# Substitutions in a minibinder against nitrate reductase

The starting design is a largely helical, 94-residue minibinder modelled against a nitrate reductase from Gammaproteobacteria.

Target sequence: MSYEQRIIKLIESDELRMSALRAARALGLPGWLIAAGFVRNLVWGRLFDNEVDLGDIDVVYFCTADTSKERDQILERRLCELEPGLPWSVKNQARMHLKHGDTPYKSTLDAMRYWPEKQTSIGVMLDRNDDIVVQHCFDLGFQFNGNVDHNPARTVDVFKKRVSGKGWLKLWPALQIKT

Starting design: DEYLKILEKFTKIFNSLFKERGGDYGSLDDEFAEEFFDQLYENIDEVKGLDKEKLKKLRKDFFKEFLKLVAKKEIFPDDVFDFIEDTVNAFGFN

The predicted pose of the binder on its target:
């Protein structure tokens, strides 16, 4: 079974994640994915036999027609109406280059290439046929290697602050931090 | 779009001033906030149309809130960007 097929199986057997994917699909956002901890934490929970509740549900998309934060806030409220009680976060990647001083991104996946940990740069969407589609910036083997691998697109200091601030080692003490 | 252009202007002014002050979160004090808002007023046409009393109130409200964040926890780039976007929205450019 490929790494991609293993991820798909984990997600499709998780009813809460499937409900989140259906809600996000309903928004019809261009280039949308649910990314970051949605996949990463699911895989780590299985690898280290400590499955945790969903943290933030990070919906990312790419639209140059309206980059406002207000649109993202409206979309978050819509998701809360569709699936109450989930910690929705919606971020249009077409403006996020300003946060990091990057050149403008070309797509959702392009923006994700610069996130501080390689294991975070992964997302999923649900197509119109109810098939789970995995989008990833690095080899999917990174999801299963038991590491938190630094992405050189960000500084080691940014990476280390994220690792300590997220508390991943408290949840999964066997994770190996690689710089 | 118009939001992105305004956000870019606010972001550039904030970052330029922050770097001038040494790039240290400890420099984010009341004098920083005053200079930041002065530079927004001086350099952004859309801001120049605002009442000076409204600008004074916005500075007081937003910097006080930001100072609480600085005092209580470690500041990351996400927190700074959130503050800049919230400032843009408070000026009505959303």
């Amino acid at each position: 079974m490929s790494y991609e097929q293993r991820i798909i199986k984990l997600i499709e057997s998780d009813e809460l994640r499937m409900s989140a994917l259906r809600a996000a699909r309903a928004l019809g956002l261009p280039g949308w994915l649910i990314a970051a901890g949605f996949v990463r934490n699911l895989v780590w929970g299985r690898l280290f036999d400590n499955e945790v509740d969903l943290g933030d549900i990070d919906v990312v998309y790419f639209c140059t027609a309206d980059t406002s934060k207000e649109r993202d806030q409206i979309l978050e409220r819509r998701l809360c109406e569709l699936e109450p009680g989930l910690p929705w976060s919606v971020k249009n990647q077409a403006r996020m280059h300003l946060k990091h001083g990057d050149t403008p991104y070309k797509s959702t996946l392009d923006a994700m290439r610069y996130w501080p940990e390689k294991q975070t740069s992964i997302g999923v969407m649900l197509d119109r046929n109810d098939d789970i589609v995995v989008q990833h910036c690095f080899d999917l083997g990174f999801q299963f290697n038991g590491n938190v691998d630094h992405n050189p697109a960000r500084t080691v200091d940014v990476f280390k602050k994220r690792v300590s601030g997220k508390g991943w080692l408290k949840l999964w003490p066997a994770l190996q931090i690689k710089t | 779009d118009e939001y992105l252009k305004i956000l870019e202007k606010f972001t550039k002014i904030f970052n330029s001033l922050f770097k001038e002050r040494g790039g240290d979160y400890g420099s984010l004090d009341d004098e920083f906030a005053e200079e930041f808002f002065d530079q927004l007023y001086e350099n952004i046409d859309e801001v120049k149309g605002l009442d000076k009393e409204k600008l004074k109130k916005l500075r007081k409200d937003f910097f006080k809130e930001f100072l609480k964040l600085v005092a209580k926890k470690e500041i990351f780039p996400d927190d700074v960007f959130d503050f800049i976007e919230d400032t843009v929205n408070a000026f009505g450019f959303n």

The binder rests on the target mainly through helices 1 and 5. Its Asp1 and Tyr3 meet a target loop at Thr67 and Ser68, while Leu4, Leu7 and Glu8 of helix 1 cover target Arg95 and Leu98. From helix 5, Phe81 lies against target Met96, Leu98 and Lys99, and Asp78, Glu85 and Asp86 form salt bridges with target Lys99, Arg95 and Lys69, respectively. In the binder's loops, Phe76 reaches target Lys161 and Asn94 reaches target Glu70.

All structures and effects described here come from computation, not from laboratory measurement. Each step modifies the incumbent, the best design so far, and is judged against it.

## p.Leu4Glu

The substitution p.Leu4Glu is predicted to be strongly deleterious. Leu4 in helix 1 lies against target Arg95, and with glutamate there the binder can no longer be placed reliably. Although an acid might seem a natural partner for arginine, the result suggests that this position depends on nonpolar contact with the arginine's long side chain.

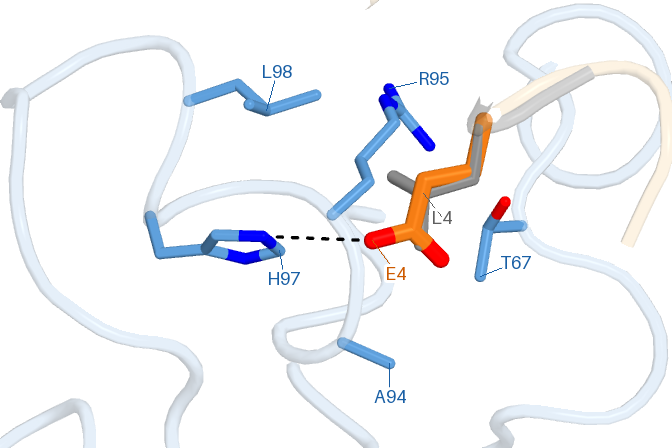
The p.Leu4Glu site, with the old side chain in gray, the new one in orange and target residues, including Thr67, Arg95 and Leu98, in blue. Dashes in these pictures mark polar contacts in a single prediction; the text goes by what most predictions agree on, which may be fewer bonds.

## p.Thr11Val

The prediction for p.Thr11Val is neutral, and the incumbent stays. Valine replaces a hydroxyl with a methyl group, and either side chain only grazes target Leu98 from helix 1. Elsewhere, binder Leu4 gains contact with target Leu98, while binder Phe76 and Phe81 lose target Lys161 and Met96, respectively, with no evident net effect.

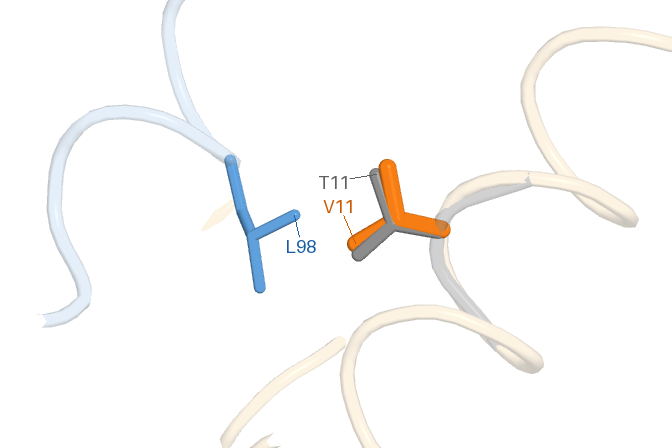
The p.Thr11Val substitution beside target Leu98.

## p.Phe76Asp

The substitution p.Phe76Asp is predicted to be harmless, but brings no gain and is not kept. The loop phenylalanine leans on target Lys161, whereas aspartate finds no lasting partner despite its complementary charge. Binder Asp78 also stops packing against target Lys99. The aromatic contact therefore appears dispensable.

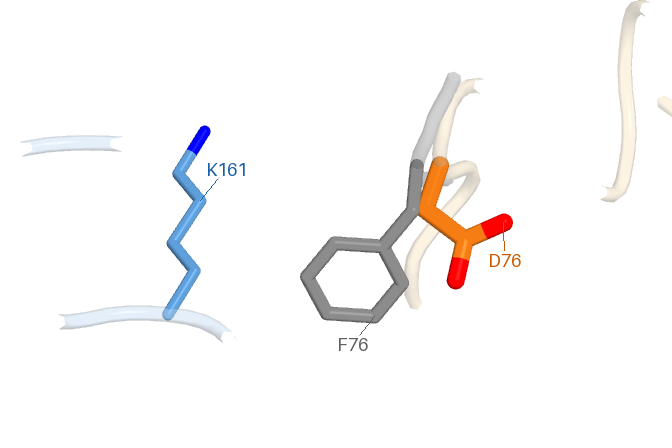
The p.Phe76Asp substitution with target Lys161.

## p.Tyr3Ile

With p.Tyr3Ile, the modelled interface deteriorates sharply. Tyr3 in helix 1 spans target Thr67 and Ser68, but the shorter isoleucine holds only Ser68. Binder Leu4 picks up target Thr67, while Phe81 and Glu85 in helix 5 lose their packing against target Met96 and Arg95. The ring may help seat both helices.

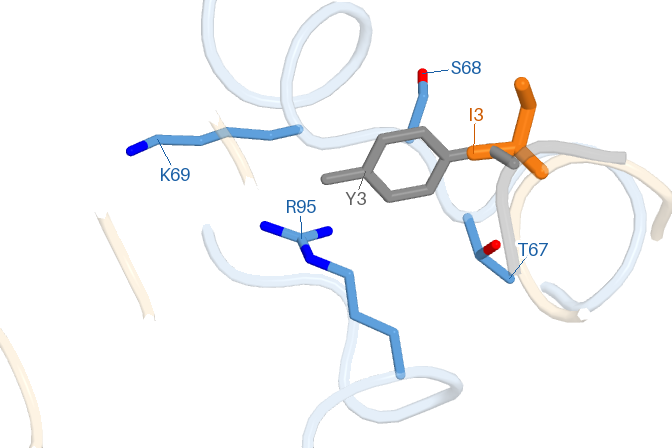
The p.Tyr3Ile site with target Thr67, Ser68, Lys69 and Arg95.

## p.Phe76Gly + p.Glu85Leu + p.Asp86Glu

The combination p.Phe76Gly + p.Glu85Leu + p.Asp86Glu comes out far behind in the prediction, with no dependable binding arrangement. Glycine removes the ring beside target Lys161, leucine cannot keep the salt bridge to target Arg95, and glutamate lengthens the acid paired with target Lys69. Losing the arginine pairing is a plausible cause, but the three effects cannot be separated.

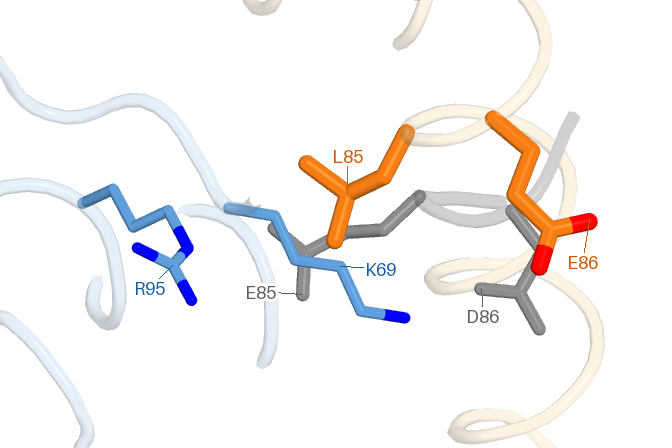
The p.Glu85Leu + p.Asp86Glu substitutions with target Lys69 and Arg95.

## p.Leu7Ala

The substitution p.Leu7Ala is predicted to be harmful. From helix 1, leucine contacts both target Arg95 and Leu98, whereas alanine just brushes Leu98. Binder Leu4 gains contact with that target leucine, but apparently does not make up for the missing nonpolar bulk.

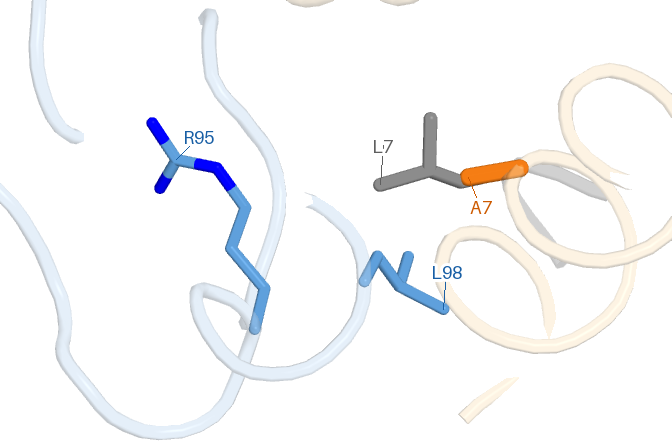
The p.Leu7Ala site beside target Arg95 and Leu98.

## p.Leu4Val + p.Glu8Met + p.Pro77Asp

The modelled interface deteriorates greatly under p.Leu4Val + p.Glu8Met + p.Pro77Asp. Binder position 4 trades target Arg95 for Leu98, while position 8 nearly loses that leucine. At the start of helix 5, where proline has no persistent contact, Asp77 skims target Lys99, His100 and Val158. Binder Asp82 gains a salt bridge to target Lys91, but binder Asp1 loses much of its hold on target Thr67. A disturbed N-terminal region may explain the loss, though no single substitution can be blamed.

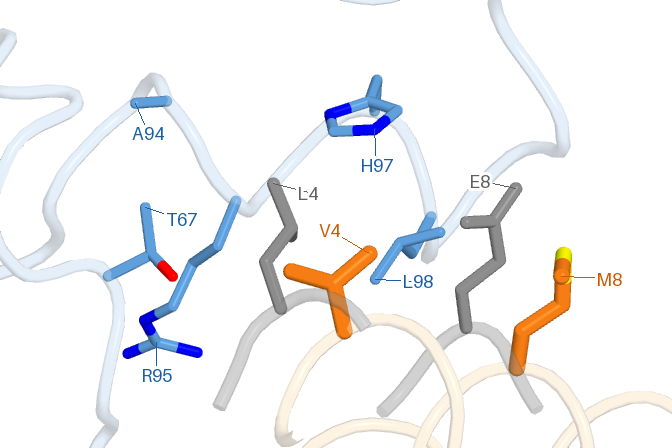
The p.Leu4Val + p.Glu8Met substitutions with target residues including Thr67, Arg95 and Leu98.

## p.Asp78Glu

The substitution p.Asp78Glu is predicted to be beneficial and gives a new incumbent. This helix 5 acid grows by a methylene group and still lies against target Lys99, but no longer forms the salt bridge. The longer chain may fit more comfortably, although the contacts alone do not explain the gain.

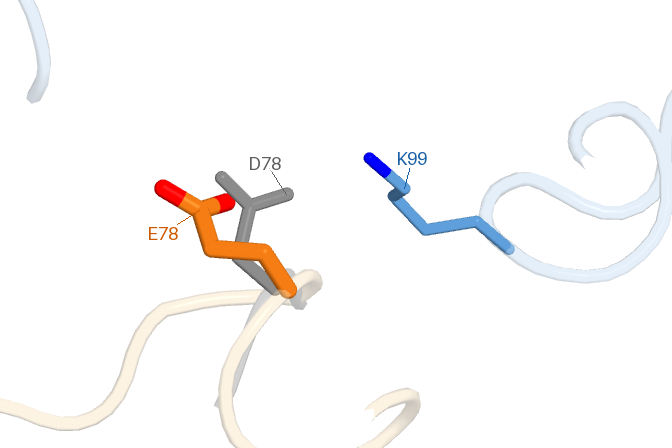
The p.Asp78Glu substitution beside target Lys99.

## p.Asp1Asn

The variant p.Asp1Asn comes out behind in the prediction. The neutral amide removes a like-charge approach to target Asp66 and retains packing and a hydrogen bond with target Thr67. Its hydrogen bond to the target backbone, however, moves from Thr67 to Thr64. The original bonding geometry may matter more than relief from repulsion.

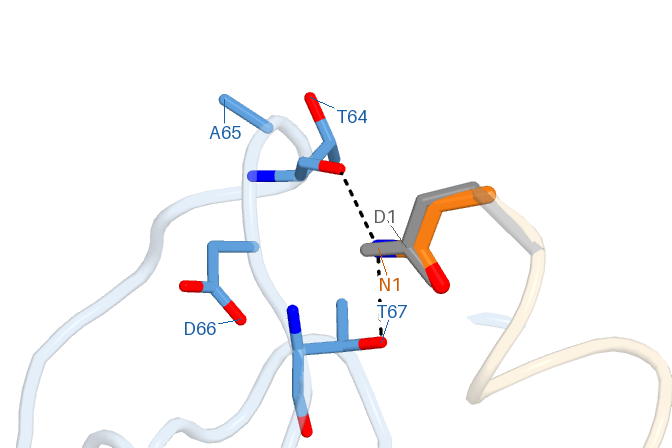
The p.Asp1Asn site with target Thr64, Ala65, Asp66 and Thr67.

## p.Tyr25Phe

The substitution p.Tyr25Phe is predicted to be deleterious. It removes a hydroxyl from a binder loop, where neither ring touches the target consistently. Interface contacts offer no explanation, and an effect on the binder's own structure is only a possibility.

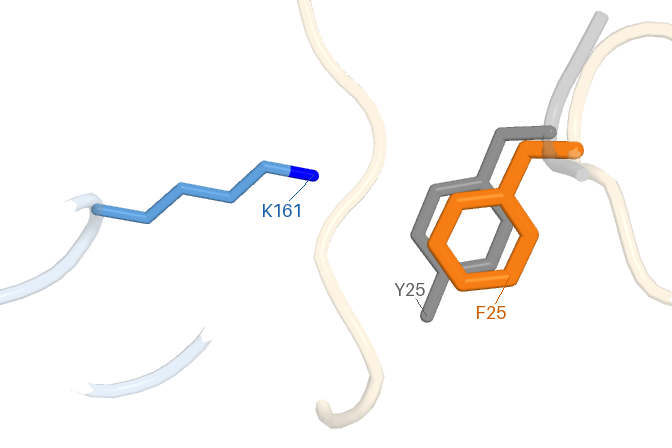
The p.Tyr25Phe site, with target Lys161 also drawn.

## p.Leu67Lys + p.Glu74Asp + p.Asn89Val

With p.Leu67Lys + p.Glu74Asp + p.Asn89Val, the modelled interface improves, and all three are carried forward. Binder position 67, in helix 4, has no stable target contact before or after. The incumbent's loop residue Glu74 packs and forms a salt bridge with target Lys161, interactions that the shorter aspartate gives up. Position 89 in helix 5 remains in glancing contact with target Lys69. These changes do not account for the gain or show which substitution supplies it.

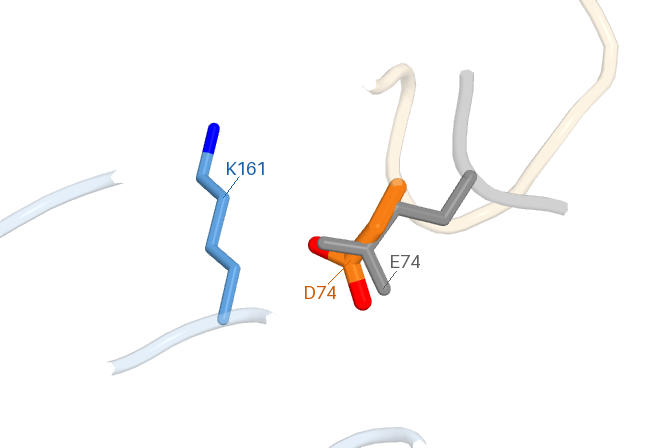
The p.Glu74Asp substitution with target Lys161.

## p.Asp1Tyr + p.Leu4Trp + p.Pro77Tyr

Together, p.Asp1Tyr + p.Leu4Trp + p.Pro77Tyr are predicted to be very harmful. Binder position 1 loses its hydrogen bonds to target Thr67, and binder Trp4 leaves target Arg95, only grazing Thr67 and Leu98. The incumbent's Pro77 rests on target His100; tyrosine adds a hydrogen bond to it and reaches target Lys99 and Val158. Nearby, binder Ile75 and Phe76 gain contacts with target Lys161 and Gly165, and binder Glu78 exchanges target Lys99 for a salt bridge to Arg162. The N-terminal losses plausibly outweigh these additions, though the substitutions are not tested separately.

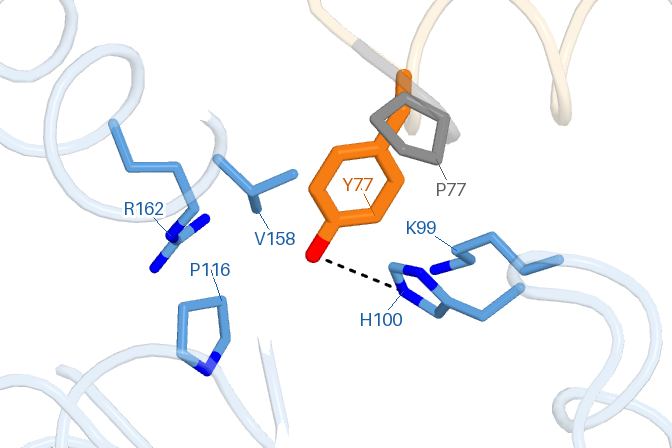
The p.Pro77Tyr site with target residues including Lys99, His100, Val158 and Arg162.

## p.Glu8Met + p.Asp74Trp + p.Val89Asp

The prediction puts p.Glu8Met + p.Asp74Trp + p.Val89Asp far behind the incumbent. Binder Met8 keeps the contact with target Leu98, position 74 still has no regular partner, and position 89 loses its faint touch on target Lys69. Such small contact changes leave the large decline unexplained.

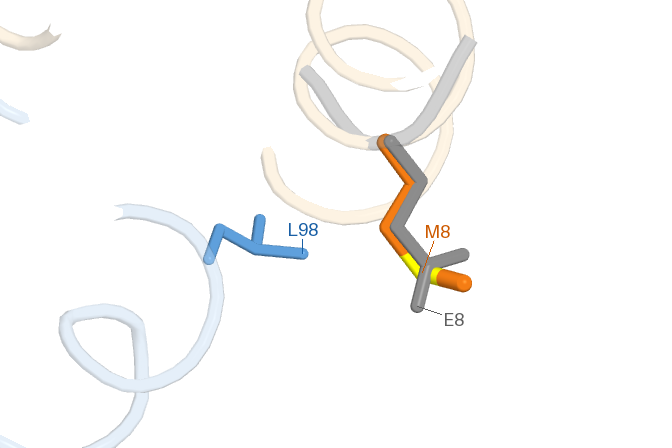
The p.Glu8Met substitution beside target Leu98.

## p.Pro77Ile

The substitution p.Pro77Ile is predicted to be helpful and joins the incumbent. Where proline meets only target His100, isoleucine also covers Lys99. Binder Ile75 gains a backbone hydrogen bond to target Lys161, and binder Asp82 forms a salt bridge with target Lys91. The branched nonpolar group probably suits the lysine's hydrocarbon stem, and removing proline may let the preceding loop settle.

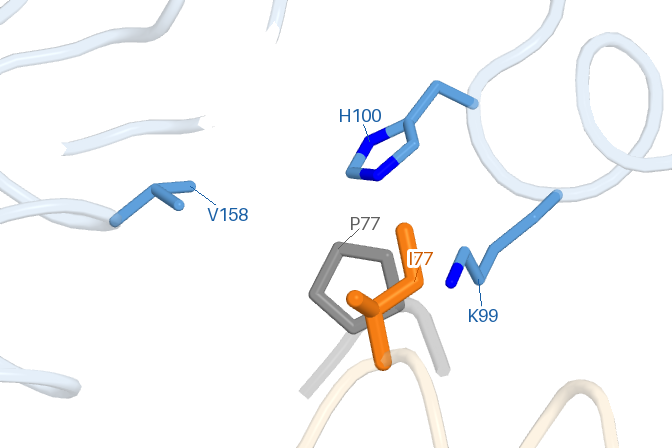
The p.Pro77Ile site with target Lys99, His100 and Val158.

## p.Ile75Pro

Under p.Ile75Pro, the modelled interface deteriorates severely. The loop residue's backbone hydrogen bond to target Lys161 gives way to a marginal contact. Binder Asp74 pairs with that lysine instead, while binder Leu7 loses target Arg95. Proline's restricted backbone may reshape the loop and shift how the binder sits.

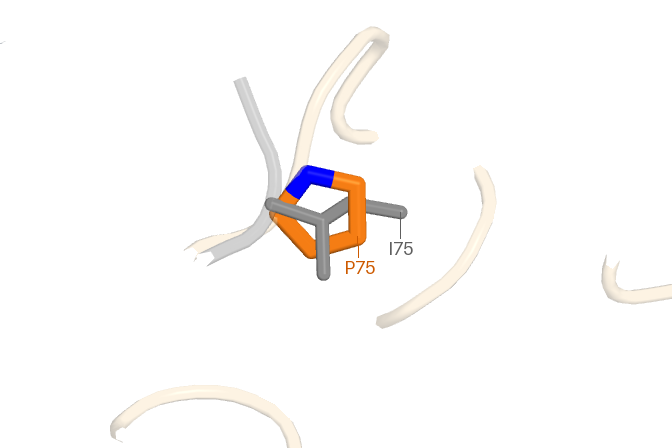
The p.Ile75Pro site, with no target residue near enough to be drawn.

## The resulting design

The best design carries p.Leu67Lys + p.Glu74Asp + p.Pro77Ile + p.Asp78Glu + p.Asn89Val. It comes out far ahead of the start in the prediction, and its interface is modelled with confidence.

Final design: DEYLKILEKFTKIFNSLFKERGGDYGSLDDEFAEEFFDQLYENIDEVKGLDKEKLKKLRKDFFKEFKKLVAKKDIFIEDVFDFIEDTVVAFGFN

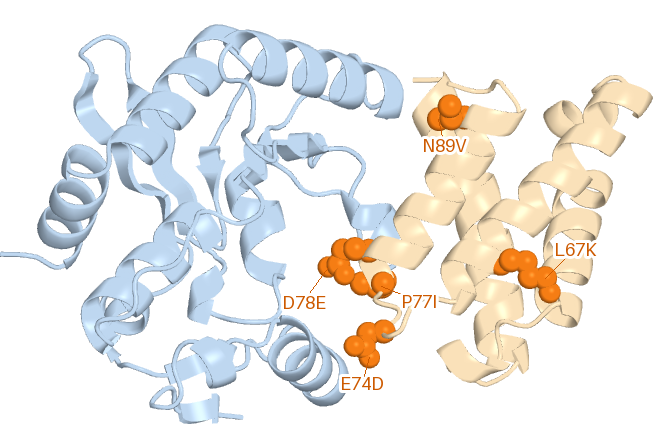
The whole final complex, with the target in pale blue, the binder in pale orange and side chains that differ from the start as orange spheres.

## What the predictions favor

At the binder's N-terminal end, the predictions favor a hydrogen-bonding aspartate at position 1 and tyrosine at 3 against the target's Thr67 loop, with leucines at 4 and 7 over target Arg95 and Leu98. In helix 5 they favor nonpolar isoleucine at 77 against target Lys99 and His100, and glutamate over aspartate at 78. The best model also uses aromatic Phe81 and acids at binder positions 82, 85 and 86, which pair with target Lys91, Arg95 and Lys69, although none of these is tested alone.

The changes to avoid in the binder are an acid at 4, smaller side chains such as isoleucine at 3 or alanine at 7, asparagine at 1, phenylalanine at 25, and proline at 75, where the backbone engages target Lys161. Positions 11 and 76 tolerate the single substitutions tried. Although this target surface is rich in basic residues, an extra salt bridge is no guarantee of a better prediction. The favored designs preserve the N-terminal hydrogen bonds and nonpolar packing while refining the start of helix 5.